# Side-chain variants of a minibinder against an internalin Ig-like domain protein

The starting design is a 64-residue minibinder with three helices and an N-terminal loop. Modelling does not settle on how it sits against its target, an internalin Ig-like inter-repeat region domain-containing protein from Bacillaceae. All structures and binding outcomes here are computed predictions, and none is measured.

Target sequence: MNGTPIQLKHVTEIRDGARKEIVVIEANGLYYLKGDATYVTFEEMYEGETIKNVVKIANDEVVVLRSGAISMRHTFRKQSETIGTYESPMARWEMKTKTEQVLYQYNEKAKKGKLFFSYILHLSGKHVGRHAVTMSFKEAKK

Starting design: MNLRGLDFKEVVEFFRRLLREARSGEEAERIFRIFYRNAELFGPFFAAFARALRDAYREYVRSQ

Each round mutates the parent, meaning the best design so far, and the variant is compared with that parent. All mutations are in the binder.

## 1. F35K

Against the target, the F35K form is predicted to perform worse than the parent. An aromatic side chain in helix 2 gives way to a flexible, positively charged one. Losing hydrophobic surface could affect folding or binding, but neither design is placed reliably enough to tell which. Phe35 stays.

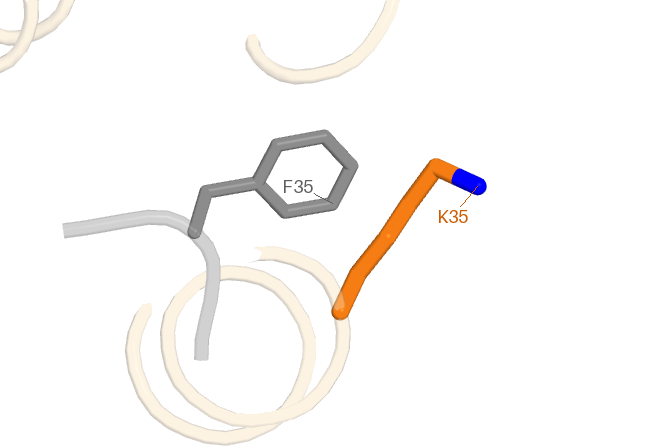
F35K with the old binder laid onto the new pose, the old side chain gray and the new one orange; target residues, blue in close-ups, are too distant to be drawn here. Only one of the repeated predictions is pictured each time, with dashes for its possible hydrogen bonds; the text counts only contacts that most of the models share.

## 2. D7N/L41R/A47E

Versus the parent, the D7N/L41R/A47E variant is probably the weaker binder in the model. It removes a charge from the loop and puts charges at two nonpolar sites in helices 2 and 3. No trustworthy contacts are available to separate these effects, and all three mutations are dropped.

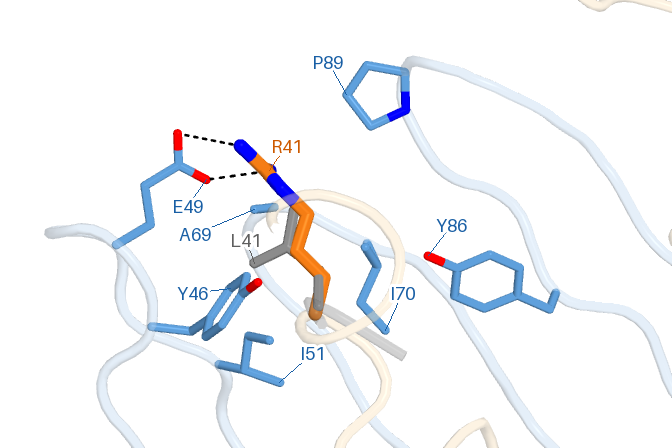
L41R with target Tyr46, Glu49, Ile51, Ala69, Ile70, Tyr86 and Pro89.

## 3. R54Y

Once R54Y is made, the binder is expected to grip the target more loosely than the parent does. Helix 3 trades a positive charge for a neutral aromatic ring. The charge may be useful, although the binding geometry is too uncertain to identify a partner. Arg54 is retained.

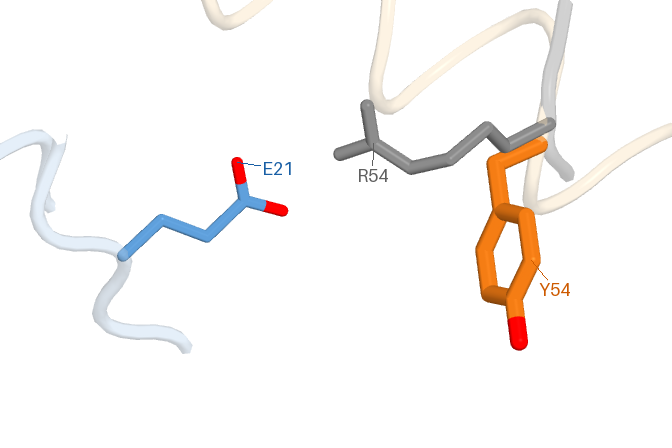
R54Y beside target Glu21.

## 4. F42V/A47F

F42V/A47F seems to hurt predicted binding. Helix 2 exchanges a ring for a smaller, β-branched side chain, while helix 3 gains a ring in place of a methyl group. The complex remains poorly defined, so contacts cannot explain the result, and the parent stands.

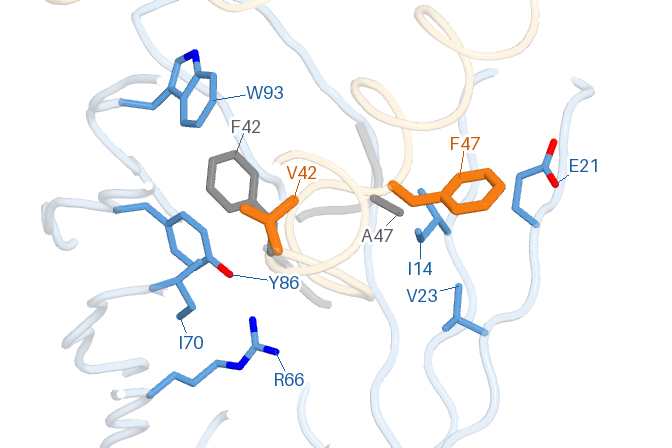
F42V/A47F with target Ile14, Glu21, Val23, Arg66, Ile70, Tyr86 and Trp93.

## 5. L6M/D7L/R51E

The modelled complex bearing L6M/D7L/R51E is likely looser than the parent's. The loop loses an acidic group and becomes more hydrophobic, and a charge on helix 3 is reversed. Neither design docks convincingly, and no one mutation can be blamed. None is kept.

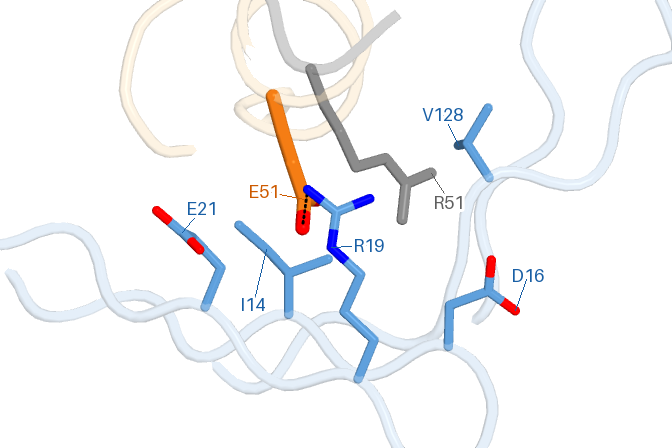
R51E with target Ile14, Asp16, Arg19, Glu21 and Val128.

## 6. F49Y

Against the target, the F49Y form is computed to perform on a par with the parent. Tyrosine keeps the aromatic ring in helix 3 and adds a hydroxyl. That addition appears tolerated but leaves the binder's placement unresolved, and Phe49 remains.

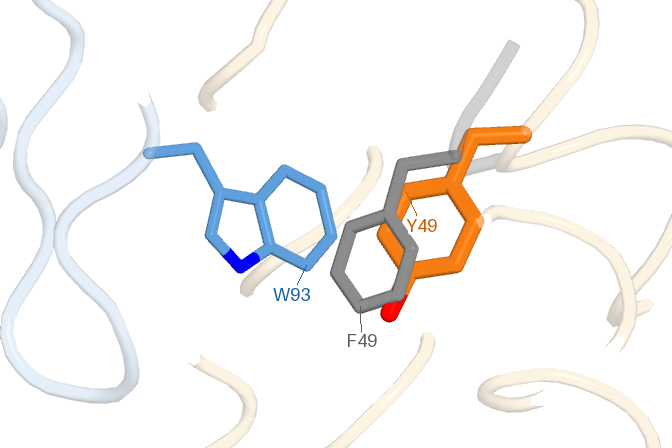
F49Y beside target Trp93.

## 7. L41H/P44Y/F46D

Versus the parent, L41H/P44Y/F46D is predicted to be the weaker binder. Two hydrophobic side chains become polar or charged, and a proline near the start of helix 3 becomes a bulky aromatic. Lost nonpolar surface and altered backbone preferences are both plausible causes, with no dependable contacts to distinguish them. The variant is set aside.

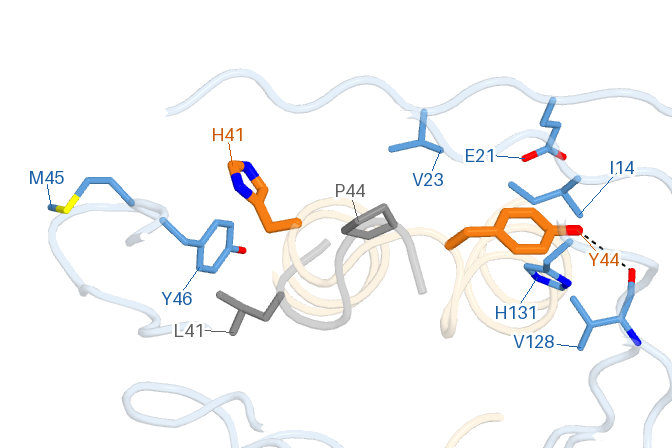
P44Y and L41H with target Ile14, Glu21, Val23, Met45, Tyr46, Val128 and His131.

## 8. A48I/F49M

With A48I/F49M, the binder is expected to grip about as tightly as the parent. One position in helix 3 grows and its neighbour becomes more flexible, while both stay nonpolar. Redistributing bulk in this way yields no clear binding mode, and the parent is unchanged.

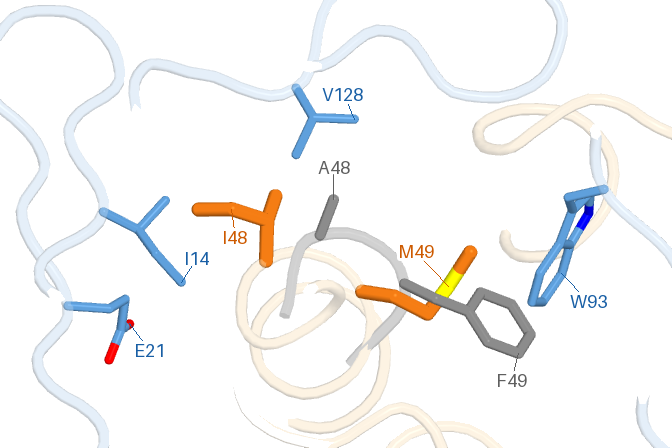
A48I/F49M with target Ile14, Glu21, Trp93 and Val128.

## 9. E40D/R51E

E40D/R51E appears to weaken modelled binding. It shortens an acidic side chain in helix 2 and reverses the charge at binder position 51. Both variants carrying R51E fare worse, which suggests a preference for arginine, but neither isolates the mutation or gives reliable contacts. The pair is dropped.

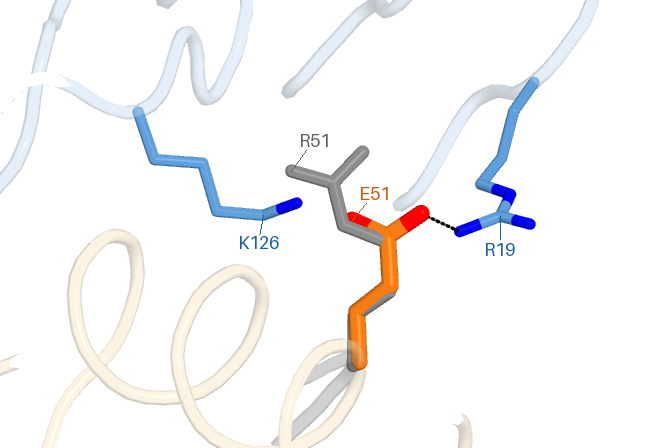
R51E with target Arg19 and Lys126, the old binder laid onto the new pose.

## 10. L41P

The complex formed with the L41P binder is predicted to be looser than the parent's. Proline removes both leucine's projecting hydrophobic group and a backbone hydrogen-bond donor in helix 2. Either loss could matter, though the interface is too uncertain to show how. Leu41 stays.

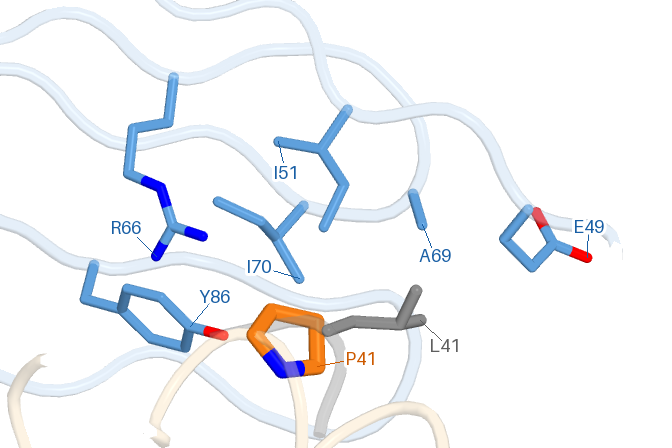
L41P with target Glu49, Ile51, Arg66, Ala69, Ile70 and Tyr86.

## 11. F46K

Against the target, the F46K form performs worse than the parent in the prediction. Neither has a well-defined position on the target. Together with the aspartate variant in round 7, this single mutation suggests that charge is unwelcome at this helix 3 site. The starting design remains the parent.

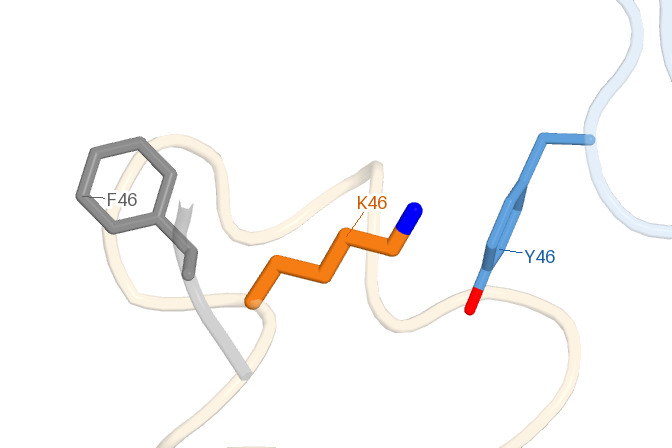
F46K with target Tyr46, the old binder laid onto the new pose.

## 12. K9D/F46M

Versus the parent, the K9D/F46M variant is predicted to be the stronger binder. Unlike the parent, it adopts a well-defined position on the target. Binder Asp9 in helix 1 forms a salt bridge with target Lys126, which the original lysine would presumably repel. Binder Met46 rests against target Trp93 and Leu123, two hydrophobic strand residues that may suit a flexible nonpolar chain better than a rigid ring.

Either mutation, or both, could account for the gain. The pair is carried forward as the new parent.

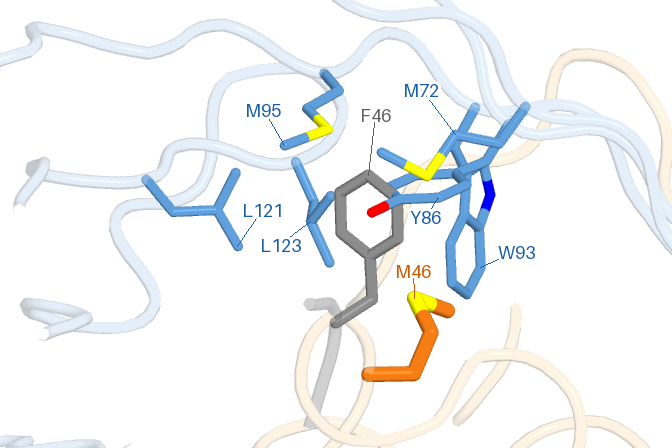
F46M with target Met72, Tyr86, Trp93, Met95, Leu121 and Leu123.

## 13. F45Y

Once F45Y is made, the binder is expected to hold the target about as tightly as the parent does. Binder Phe45 in helix 3 lies among target Arg66, Met72, Tyr86, Met95 and Tyr119. Tyrosine keeps all of these contacts except Tyr119, suggesting that the shared ring does most of the work and the hydroxyl brings no net benefit. Phe45 is retained.

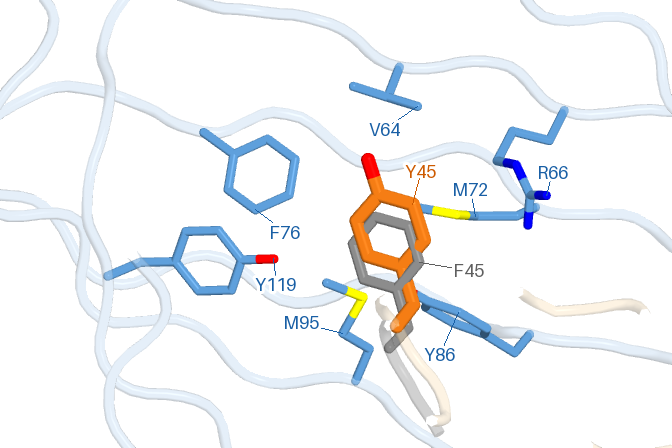
F45Y with target Val64, Arg66, Met72, Phe76, Tyr86, Met95 and Tyr119.

## 14. F42G

F42G seems to help predicted binding by a large margin. In the parent, Phe42 at the end of helix 2 touches target Ile70, Tyr86, Glu87 and Ser88, and its backbone hydrogen-bonds to target Arg66. Glycine gives up that packing, keeps the Arg66 bond and adds a backbone hydrogen bond to Tyr86.

Elsewhere, binder Arg4 reaches target Ala91, and the backbone of binder Phe8 bonds to target Ser124. Binder Leu41 and Phe45 lose contact with target Ile70 and Tyr86, respectively. Removing the side chain may let the binder seat more comfortably, or glycine may ease the turn into helix 3. Valine, tried alongside A47F in round 4, would offer less room and less backbone freedom. F42G joins the parent.

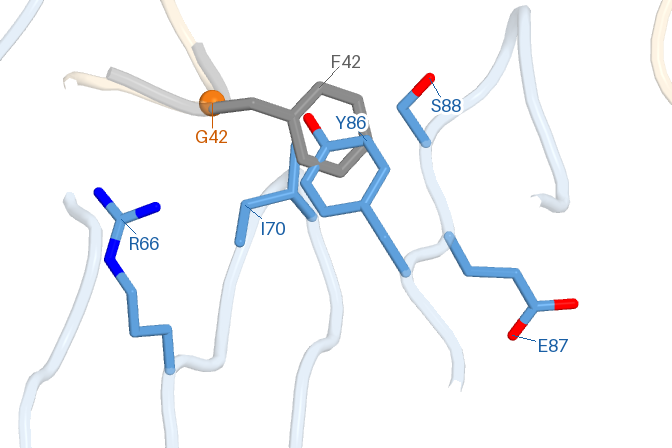
F42G with target Arg66, Ile70, Tyr86, Glu87 and Ser88.

## 15. P44Y/F49L

The modelled complex bearing P44Y/F49L is likely looser than the parent's. Binder Pro44 sits on target strand residues Thr12 and Val23, and tyrosine extends that footprint to His10 and Ile25. Binder Leu49 meets target Trp93 as phenylalanine does. The binder's N-terminus gains contacts with target Met90 but loses one with Ala91.

The broader contact does not explain the decline. Proline may be valuable for starting helix 3, or leucine may fit the tryptophan less well. Neither mutation is kept.

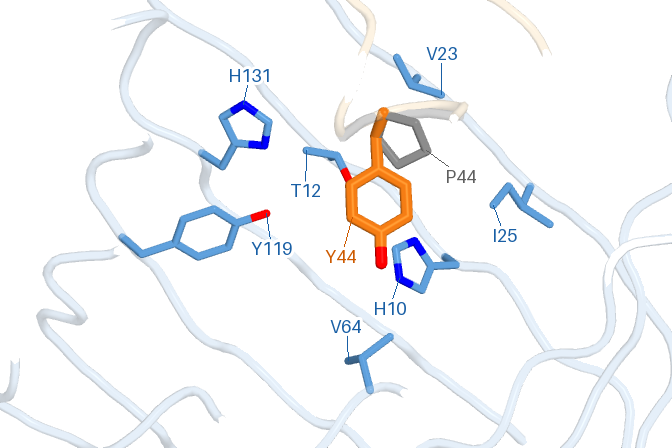
P44Y with target His10, Thr12, Val23, Ile25, Val64, Tyr119 and His131.

## 16. L41F/M46W

Against the target, the L41F/M46W form is predicted to perform far worse than the parent. Binder Phe41 keeps leucine's contacts with target Tyr46, Glu49 and Ala69, adds Ile51 and Ile70, and makes backbone hydrogen bonds to Arg66 and Tyr86. Binder Trp46 has the same target neighbours as methionine: Tyr86, Trp93 and Leu123.

In helix 1, however, binder Phe8 loses its packing against target Leu123 and its backbone bond to Ser124. The added bulk may push that part of the interface apart, though the two mutations cannot be judged separately. Both are discarded.

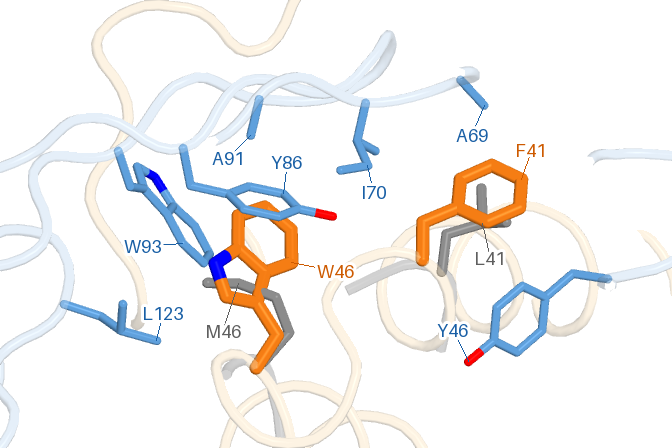
L41F/M46W with target Tyr46, Ala69, Ile70, Tyr86, Ala91, Trp93 and Leu123.

## 17. L41A/P44L

Versus the parent, L41A/P44L is expected to be the weaker binder. Binder Ala41 still touches target Tyr46 and gains a backbone bond to Arg66, but no longer reaches Glu49 or Ala69. Binder Leu44 keeps target Thr12 and loses Val23, and binder Arg37 loses its hydrogen bond to the backbone of target Glu47.

These losses apparently outweigh extra packing by binder Phe45 and a new salt bridge from binder Arg51 to target Glu21. The parent stands.

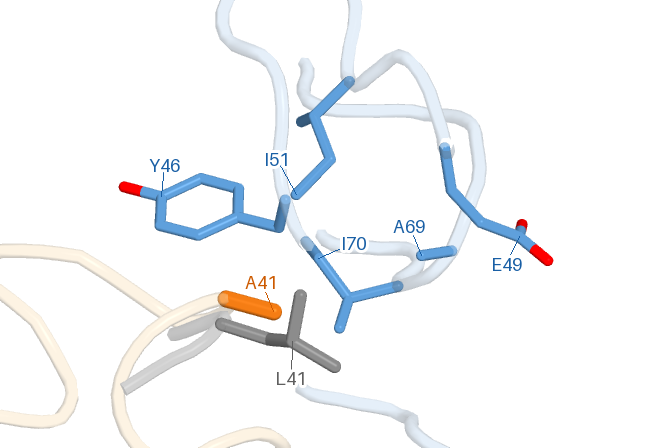
L41A with target Tyr46, Glu49, Ile51, Ala69 and Ile70.

## 18. V11D

Once V11D is made, the binder is predicted to grip far more loosely than the parent. Both side chains lie against target Trp93 from helix 1, but aspartate brings a charge to a largely nonpolar ring, probably at the cost of shedding water without a compensating partner. Binder Arg4 also loses its salt bridge to target Glu87 and its contact with Ala91. Gains elsewhere, including a backbone bond from binder Gly5 to target Ser124, evidently fall short. Val11 stays.

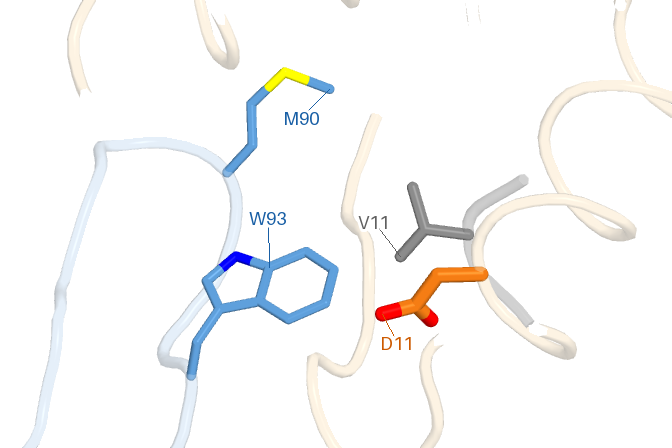
V11D with target Met90 and Trp93.

## 19. D7S/N38E/A48G

D7S/N38E/A48G seems to improve computed binding. Binder Glu38 in helix 2 keeps asparagine's hydrogen bond to target Ser88 and its packing against Met90. It adds contact with Pro89 and a hydrogen bond to the Met90 backbone, plausibly because the longer side chain reaches further along this target loop. Binder Leu3 and Arg4 also form backbone-to-backbone bonds with target Met90, and binder Met1 settles against it.

Binder position 7 only grazes target Trp93 and Ser124 in either form, while Gly48 gives up most of alanine's contact with target Val128. Closer engagement of the target loop is a reasonable explanation, but no mutation is isolated. All three are carried forward.

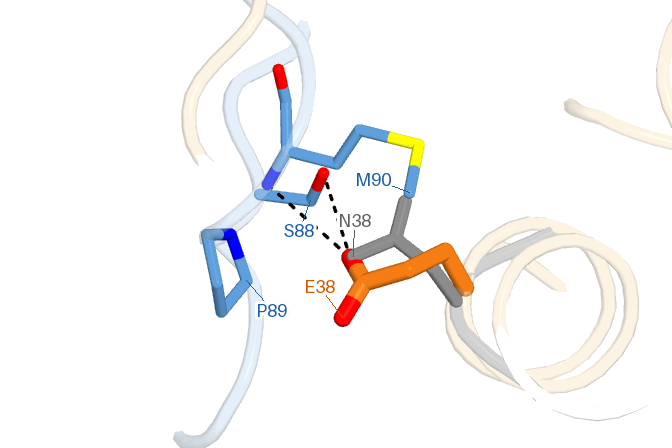
N38E with target Ser88, Pro89 and Met90.

## What the target wants from a binder

The best design overall is the round 19 variant, which carries D7S/K9D/N38E/F42G/F46M/A48G. It is predicted to bind far better than the starting design, and its interface is modelled with confidence.

Final design: MNLRGLSFDEVVEFFRRLLREARSGEEAERIFRIFYREAELGGPFMAGFARALRDAYREYVRSQ

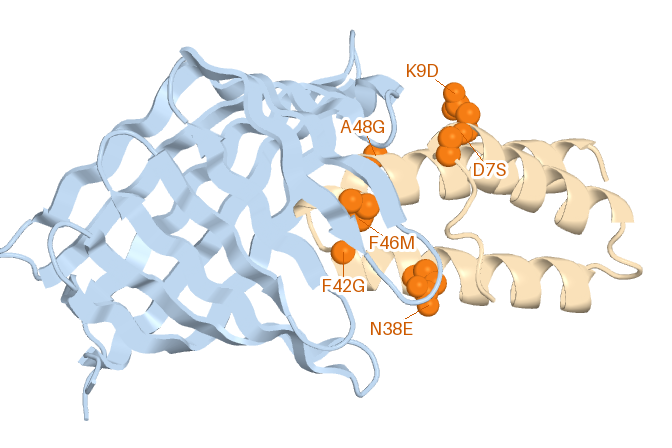
The whole final complex, with the target pale blue, the binder pale orange and the side chains that differ from the start as orange spheres.

The predictions favor a hydrophobic centre laid across the target's strands. Binder Phe8, Val11, Met46 and Phe49 gather around target Trp93, with a small nonpolar residue suiting position 11 and a flexible one apparently suiting 46. Binder Phe45 covers a neighbouring patch that includes target Val64, Met72, Phe76 and Met95, and tyrosine serves about equally there.

Where helices 2 and 3 meet, the favored binder residues are Leu41 against target Tyr46, Gly42 with its backbone bonded to target Arg66, and Pro44 over target Thr12, Val23 and Ile25. The glycine is the only gain traced to a single mutation.

Around this centre, the models favor complementary polar groups. Binder Asp9 pairs with target Lys126, and binder Glu38 and the N-terminal backbone hold the target's Ser88–Met90 loop. The binder's Arg4, Arg37, Arg51 and Arg54 form salt bridges with the target's Glu87, Glu47 and Glu49, Asp16, and Glu21, respectively.

The predictions disfavor aspartate at binder position 11, lysine at 35 or 46, proline at 41, phenylalanine at 42 and tyrosine at 54. Evidence from combined mutations also argues, less directly, against enlarging 41 and 46 together, replacing Pro44 or reversing the charge at 51. Overall, they favor side chains that fit the local shape and polarity over those that simply touch more of the target.